# Design review: a nanobody against corrinoid adenosyltransferase

This site on a bacterial corrinoid adenosyltransferase mixes hydrophobic side chains with acids and arginines, spread over helices and a loop. A binder has to cover the nonpolar surface without burying the neighbouring charges unpaired. All structures and binding effects described here come from prediction, and none has been measured at the bench.

Target sequence: MKIYTQTGDRGKTSLLSGERVPKTHVRINAYGDVDELNAVIGALIAAMVPDSDAVAPLKQIQSDLFQVGAWLAATPGSEPRGRLMPVTQAHSARLEALIDKMQAELPDLTAFILPGGCLPAAWAHVARTVCRRAERSVIDLAEDAGEQTGETQALGPAIAFMNRLSDYFFVLARWLNHKAGVADAIWRG

Starting nanobody: QVQLQESGGGLVQPGGSLRLSCAASGSTISDYRMGWYRQAPGKQRELVAAISPYGGTNYADSVKGRFTISRDNAKNTVYLQMNSLKPEDTAVYYCTALNYRLLGMYWGQGTQVTVSS

The predicted pose of the binder on its target:
Amino acid sequence: MKIYTQTGDRGKTSLLSGERVPKTHVRINAYGDVDELNAVIGALIAAMVPDSDAVAPLKQIQSDLFQVGAWLAATPGSEPRGRLMPVTQAHSARLEALIDKMQAELPDLTAFILPGGCLPAAWAHVARTVCRRAERSVIDLAEDAGEQTGETQALGPAIAFMNRLSDYFFVLARWLNHKAGVADAIWRG
Amino acid sequence: QVQLQESGGGLVQPGGSLRLSCAASGSTISDYRMGWYRQAPGKQRELVAAISPYGGTNYADSVKGRFTISRDNAKNTVYLQMNSLKPEDTAVYYCTALNYRLLGMYWGQGTQVTVSS
């Protein structure tokens, strides 16, 4: 398979289902933002100590995001989409359990904090904000596709997952600082 | 901005019960982790109970089995049912709201609970 083609040079690209669309297409934007988030999670993992309890959950999240990305890259009713496993409420529930477990280990938060801290916590905050942008891109796709395609309903679980995932990164950033003995910086607004 | 107002505190005999309420305004609490903290005179503030937006609850060991946190998102209110009260439960009780997206926590003004004969 050729790695390089010149068809991308003219501002178009291919969906997983084979359609040629503009690179600025809402579906491509959503896929691209999810892909970027997944790359940021890779950087986050690389900054962590290898035996951290958070590494395995993050790798599972990367796998789940690859699944979301593949789903986004295929149009409704297409053969490739029919072969993909959708993200479900169970994926969000797993995140909720992880959030609640970490939150139970954290000291009291008595003020607003600034994003930062140790290197892995700083990356978790980057992942949080990139995740929020990716979620908006998926929402834009769902709204742009309209109800006749079924995309609004089909993408609901992915949107819920992305929303929960941003909560996870906030709590993870605090948890990473806590494990490193680094205090969250207090905002004195 | 979320504003939190506690009510339901007061004087109660050991073994008695109280129900604290926390009414929120300025924003809906459905996406917030809600909690109750307490501070006894001369002591550090401690978490009593928390309830996540996802339904999970967490309790301090000292209150497990006696206290129950609940939320009513339609009324924008969080409750703390306190049963089998002990003199050691005497404290100012604060309602809290944590928004993961705003990186911070809001606090109520507190309500006094006094358990004595």
């Amino acid at each position: 398979m050729k790695i390089y083609t010149q068809t991308g040079d003219r501002g178009k690209t291919s969906l997983l289902s084979g359609e040629r669309v503009p690179k600025t297409h809402v579906r491509i934007n959503a896929y691209g933002d999810v892909d970027e988030l997944n790359a940021v999670i890779g950087a986050l993992i690389a900054a962590m100590v290898p035996d951290s309890d958070a590494v395995a959950p993050l790798k599972q999240i990367q796998s789940d995001l690859f699944q979301v990305g593949a789903w986004l890259a295929a149009t409704p009713g297409s053969e490739p989409r029919g072969r993909l496993m959708p993200v479900t409420q169970a994926h969000s529930a797993r995140l909720e359990a992880l959030i609640d477990k970490m939150q139970a280990e954290l000291p009291d938060l008595t003020a607003f904090i600034l994003p930062g801290g140790c290197l892995p916590a700083a990356w978790a905050h980057v992942a949080r904000t990139v995740c929020r942008r990716a979620e908006r891109s998926v929402i834009d796709l769902a709204e742009d596709a309209g109800e006749q395609t079924g995309e609004t309903q089909a993408l609901g679980p992915a949107i819920a997952f992305m929303n929960r995932l941003s909560d996870y990164f906030f709590v993870l950033a605090r948890w990473l600082n806590h494990k490193a003995g680094v205090a969250d910086a207090i905002w004195r607004g | 901005q979320v504003q939190l107002q506690e009510s339901g505190g007061g004087l109660v005999q050991p073994g008695g019960s109280l129900r604290l309420s926390c009414a929120a305004s300025g924003s809906t609490i459905s996406d917030y982790r809600m909690g109750w903290y307490r501070q006894a005179p001369g002591k550090q503030r401690e978490l009593v109970a928390a309830i996540s937006p996802y339904g999970g609850t967490n309790y301090a060991d000292s209150v497990k089995g006696r206290f129950t946190i609940s939320r009513d998102n339609a009324k924008n209110t969080v409750y703390l049912q306190m049963n089998s009260l002990k003199p050691e439960d005497t404290a100012v009780y604060y309602c809290t709201a944590l928004n993961y997206r705003l990186l911070g926590m809001y606090w109520g003004q507190g309500t006094q609970v006094t358990v004595s004969s």

Numbering runs sequentially along each chain, without an antibody scheme. At the start, the binder's Y54 in CDR2 and Y100, R101 and L103 in CDR3 meet the target's helices, while its Y37, M105, Y106 and W107 lie along the target loop from D108 to F112. Every change is in the binder, and each candidate is built from and compared with the best design so far.

1. Y54→W with L103→V leaves computed binding about level. The tryptophan covers target E96, I99 and R164 as the tyrosine does, but hydrogen bonds to D100 instead of D167, and binder S52 loses its own bond to D100. The shorter valine still reaches target F170 but gives up P115, R128 and a backbone hydrogen bond with I113. Position 54 appears to accept another large aromatic, though neither change is kept.

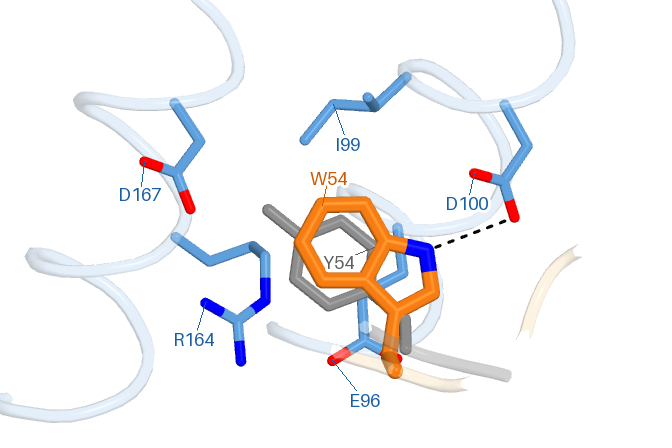
Y54→W beside target E96, I99, D100, R164 and D167, with the old side chain gray, the new one orange and the target blue. The close-ups each come from a single predicted structure, whose polar contacts are dashed; some don't hold up in repeat predictions, and the text doesn't count them.

2. R33→K, Y54→I, L98→S and G104→K send computed binding sharply down, and the binder is no longer placed reliably. Beforehand, binder R33 rests on target Q103 and Y54 spans the patch around target I99, while binder L98 and G104 only graze the surface. Losing the broad ring may matter, but the four effects cannot be separated.

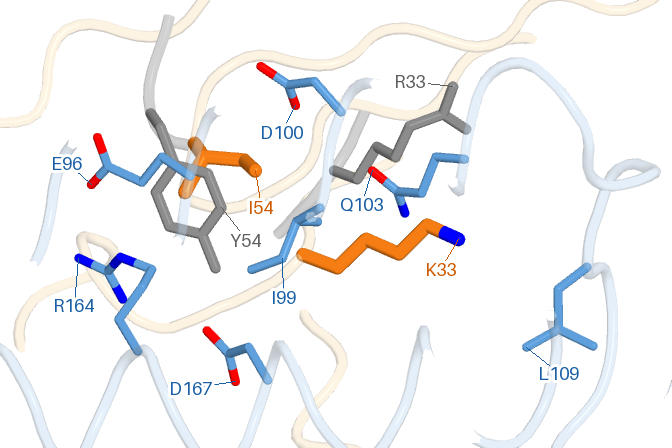
Y54→I and R33→K near target E96, I99, Q103 and R164.

3. L102→D with L103→Q comes out ahead in the prediction. Position 102 only brushes target F112, before and after. At 103, glutamine gives up leucine's packing on target P115 and R128, but keeps F170, packs against F112 and I113, and hydrogen bonds to the I113 backbone. Elsewhere, binder G56 and R101 gain backbone hydrogen bonds to target D100 and R132. An amide may suit this partly polar spot, and aspartate may suit an exposed one better than leucine. Both changes carry forward.

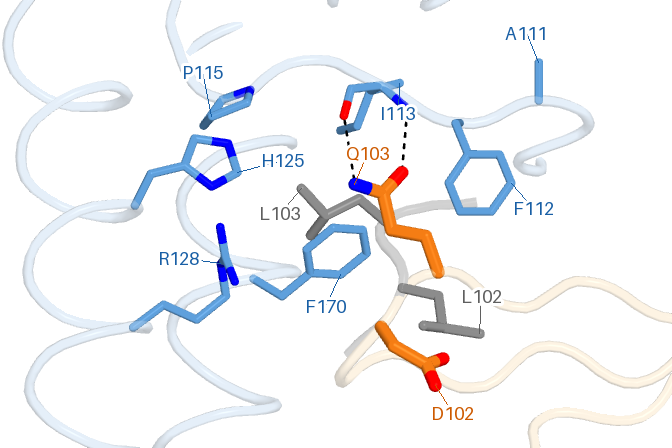
L103→Q and L102→D with target F112, I113, P115, R128 and F170.

4. With Y54→R and Y100→F, the modelled interaction gets far weaker, and no dependable complex forms. Binder Y100 ordinarily lies against target I99, D167, F170 and V171, and phenylalanine removes only its hydroxyl. Arginine at 54 is the more drastic change, replacing a ring with a positive charge near target R164, but either could be responsible.

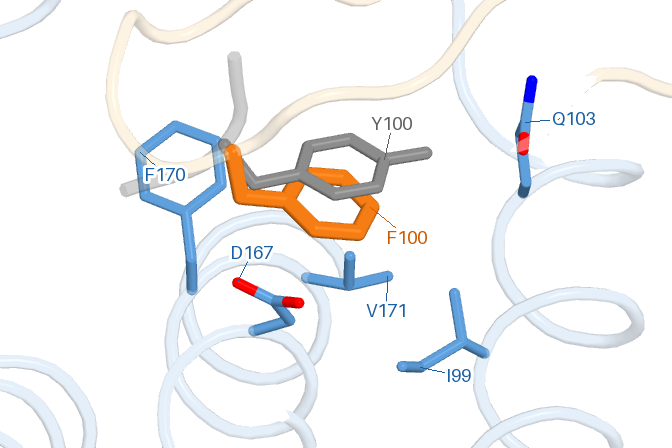
Y100→F among target I99, Q103, D167, F170 and V171.

5. G104→W with M105→E falls behind in the prediction. Tryptophan packs against target F112, which glycine hardly reaches, but glutamate loses most of methionine's contact with target L109 and T110. A charge beside that leucine plausibly costs more than the new ring contact returns.

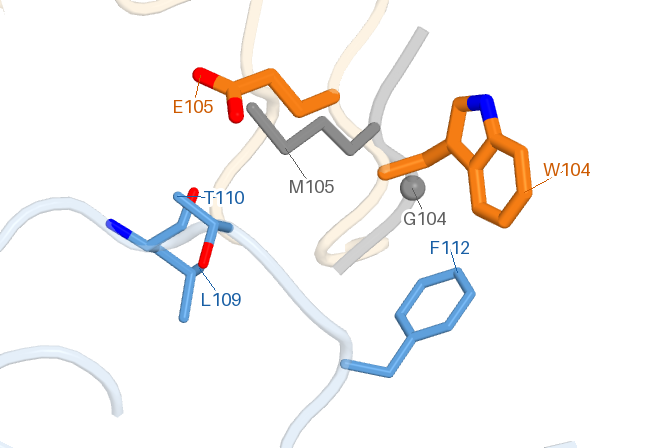
M105→E and G104→W beside target L109, T110 and F112.

6. R33→P and Y54→H bring computed binding down steeply, leaving the binder's position uncertain. In the best design so far, R33 in CDR1 touches target Q103 and forms a salt bridge with target D108. Proline cannot supply that charge and restricts the backbone, while histidine offers target I99 a smaller, more polar ring.

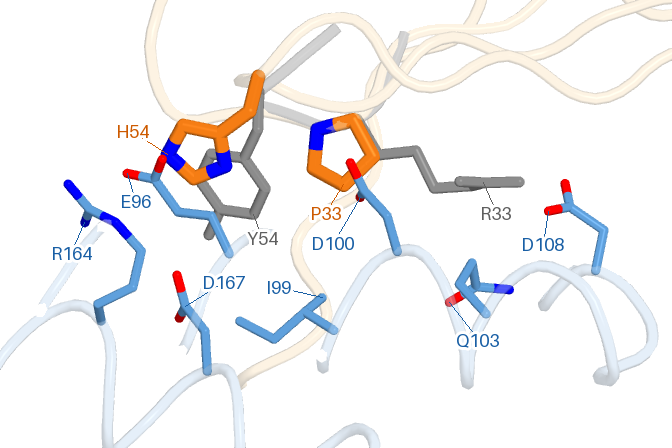
Y54→H and R33→P overlaid on the earlier pose, near target I99, Q103, D108 and R164.

7. The candidate with S30→R, D31→S, D102→E and G104→I comes out far behind in the prediction, without a settled binding position. Binder S30 and D31 have no lasting target contact, and D102 and G104 only skim target F112, so lost contacts do not explain the result.

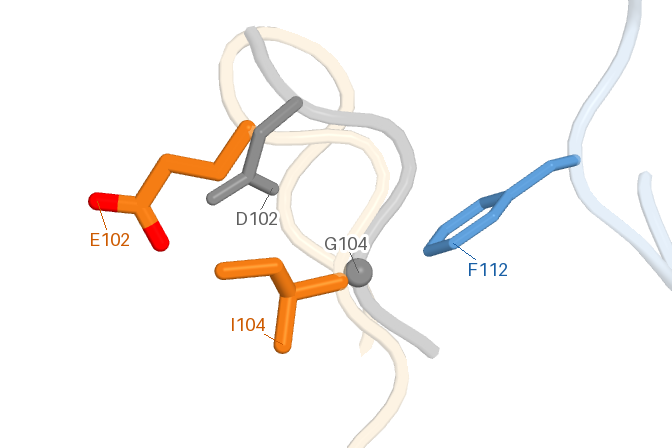
G104→I and D102→E next to target F112.

8. Y100→V, R101→H, D102→L and Q103→R make the modelled interaction much weaker, with no trustworthy placement. Binder R101 normally forms a salt bridge with target E135 and hydrogen bonds to N163 and S166, a network that histidine is probably too short to keep. The candidate also removes the ring at 100 and puts a positive charge at 103, near target R128. Any of these could contribute.

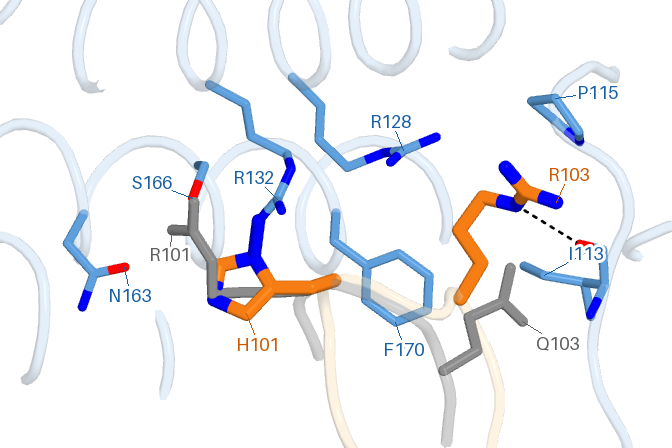
Binder Q103→R and R101→H with target R128, R132, N163, S166 and F170.

9. After S52→D and Y54→V, computed binding drops a long way, and the prediction finds no convincing arrangement. Binder S52 hydrogen bonds to target D100, so aspartate there would set one acid against another. Valine also seems too small to cover target E96, I99 and R164 as tyrosine does.

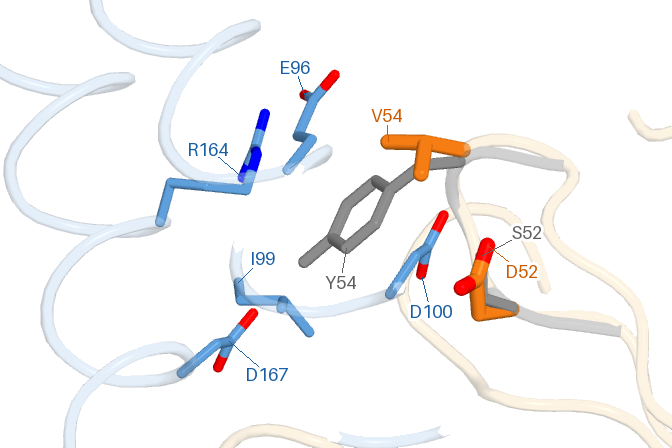
Y54→V and S52→D overlaid on the earlier pose, beside target E96, I99, D100 and R164.

10. Q103→P with G104→R lands far behind in the prediction, and the binder cannot be placed with confidence. Proline removes the glutamine that bonds to the backbone of target I113, while arginine adds bulk and charge near target F112. Gaining a proline and losing a glycine side by side may also reshape CDR3.

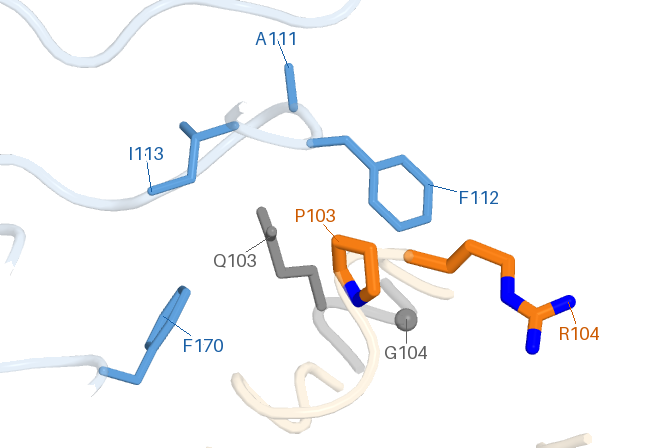
Binder Q103→P and G104→R overlaid on the earlier pose, near target A111, F112, I113 and F170.

11. Y54→F and R101→I weaken the modelled interaction greatly, leaving no reliable complex. Phenylalanine keeps the ring at 54 but lacks the hydroxyl to bond with target D167. Isoleucine can reproduce none of arginine's side-chain bonds to target E135, N163 and S166, which is probably the greater loss, although it is not tested alone.

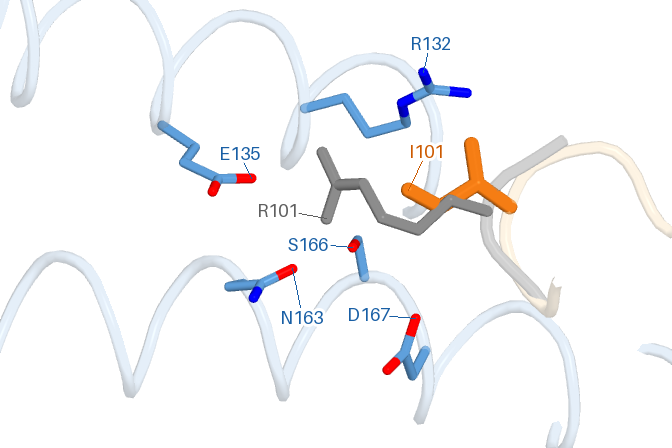
R101→I overlaid on the earlier pose, among target R132, E135, N163 and S166.

12. With D31→S, N99→S, G104→H and M105→S, computed binding goes up. Histidine packs against target A111 and F112, where glycine offers almost nothing. Serine at 105 gives up target T110 but stays against L109 and hydrogen bonds to its backbone. Binder Q103 gains a hydrogen bond to target R128 and binder W107 meets target T110, while the bond from binder Y54 to target D167 is among the contacts lost. Positions 31 and 99 make no steady contact, so a better fit along the target loop is the likeliest explanation. All four changes carry forward.

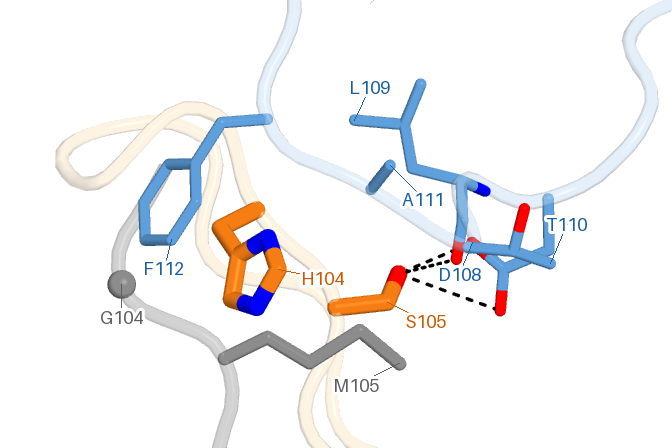
M105→S and G104→H along target D108, L109, T110, A111 and F112.

13. R33→Y, Y54→F, T96→S and R101→G put the candidate far behind in the prediction. The binder moves to a different surface: its Y33 meets target F66 and L84, its F54 meets Q62, S63 and F66, and its S96 bonds to R83. Glycine at 101 holds nothing. Removing the arginine may release the original site, and the new contacts do not compensate.

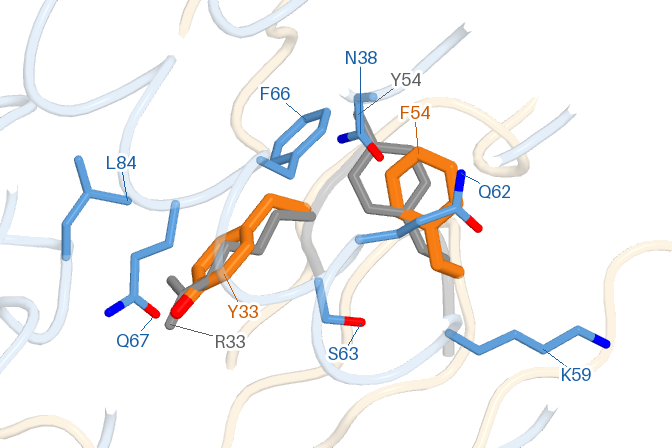
Y54→F and R33→Y near target Q62, S63, F66 and L84, with the earlier binder overlaid on this candidate's pose.

14. T96→L with S105→N lowers computed binding severely, and no clear placement emerges. Asparagine may fit less well than serine against the backbone of target L109. Binder T96, at the base of CDR3, has no steady target contact, so any harm from leucine is presumably indirect.

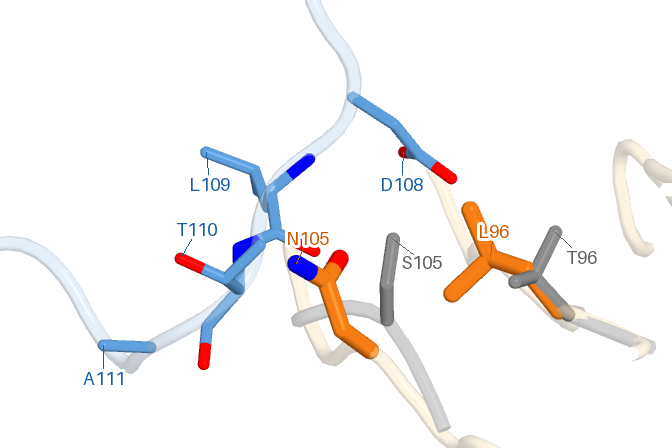
S105→N and T96→L overlaid on the earlier pose, beside target D108, L109, T110 and A111.

15. Under R33→D, Y54→V, G56→K and S105→E, the modelled interaction becomes far weaker and its geometry uncertain. Valine removes the ring lying on target I99, and lysine adds bulk where glycine just grazes target D100. The new acids replace residues touching target Q103 and L109, and may be repelled by nearby target D108.

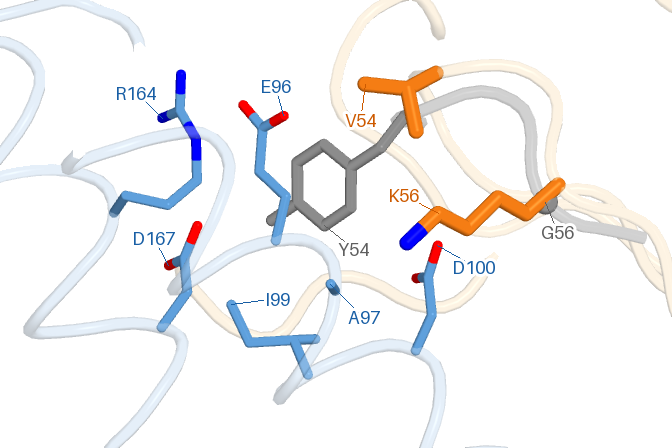
Y54→V and G56→K overlaid on the earlier pose, near target E96, I99, D100 and R164.

16. T28→S with T57→I makes the modelled interaction stronger. Neither position, in CDR1 and CDR2 respectively, touches the target steadily before or after, so the contacts do not explain the gain. Both changes are kept.

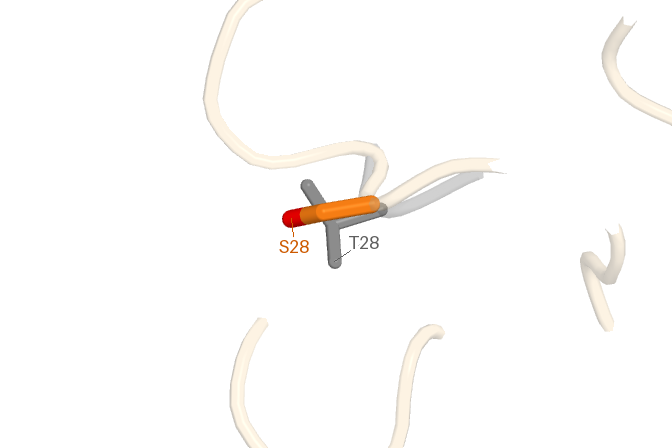
T28→S, with no target residue close enough to be drawn.

17. R33→L and Y100→P take computed binding far down, with no dependable placement. Leucine replaces the long polar side chain resting on target Q103. Proline removes the ring covering target I99, D167, F170 and V171, and may distort the backbone next to binder R101.

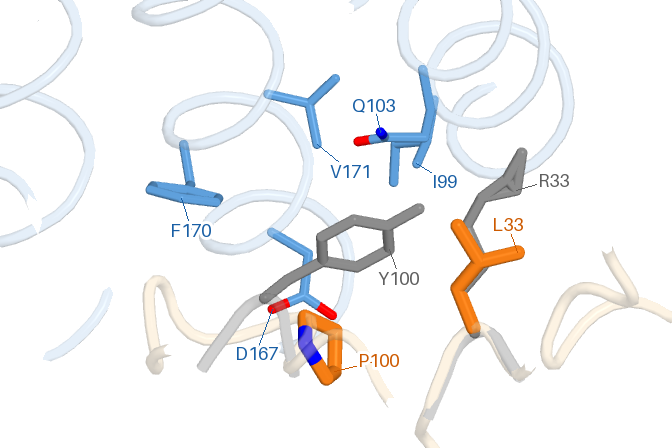
Y100→P and R33→L overlaid on the earlier pose, with target I99, Q103, D167, F170 and V171.

The best design overall is candidate 16, which comes out far ahead of the start in the prediction and has a confidently modelled interface. It carries T28→S, D31→S, T57→I, N99→S, L102→D, L103→Q, G104→H and M105→S.

Final nanobody: QVQLQESGGGLVQPGGSLRLSCAASGSSISSYRMGWYRQAPGKQRELVAAISPYGGINYADSVKGRFTISRDNAKNTVYLQMNSLKPEDTAVYYCTALSYRDQHSYWGQGTQVTVSS

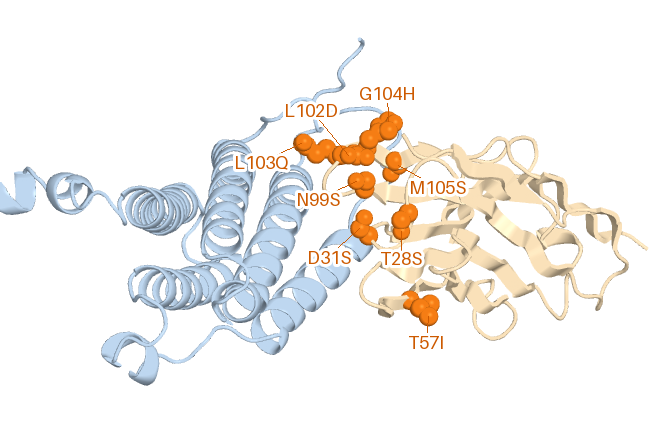
The whole final complex, with the target pale blue, the binder pale orange and the side chains that differ from the start as orange spheres.

Because every candidate combines changes, the preferences at single positions are inferences. On the helices, the predictions favor a large aromatic at binder 54 over target E96, I99 and R164, tyrosine at binder 100 against target I99, F170 and V171, and arginine at binder 101 to pair with target E135. Binder S52 supports these by bonding to target D100, and binder R33 by resting on target Q103. Further along CDR3, they favor glutamine at 103 for target R128 and F170, histidine at 104 for target A111 and F112, and a small serine at 105 beside target L109, with framework Y37 and W107 against target D108 and T110.

The predictions argue against aliphatic or charged residues at binder 54, acids at 33, 52 or 105, and prolines at contact positions. Every candidate that replaces binder R33, Y100 or R101 falls far behind in computed binding, so these are best retained. The predicted gains come with the helix-binding core intact and the residues around it adjusted.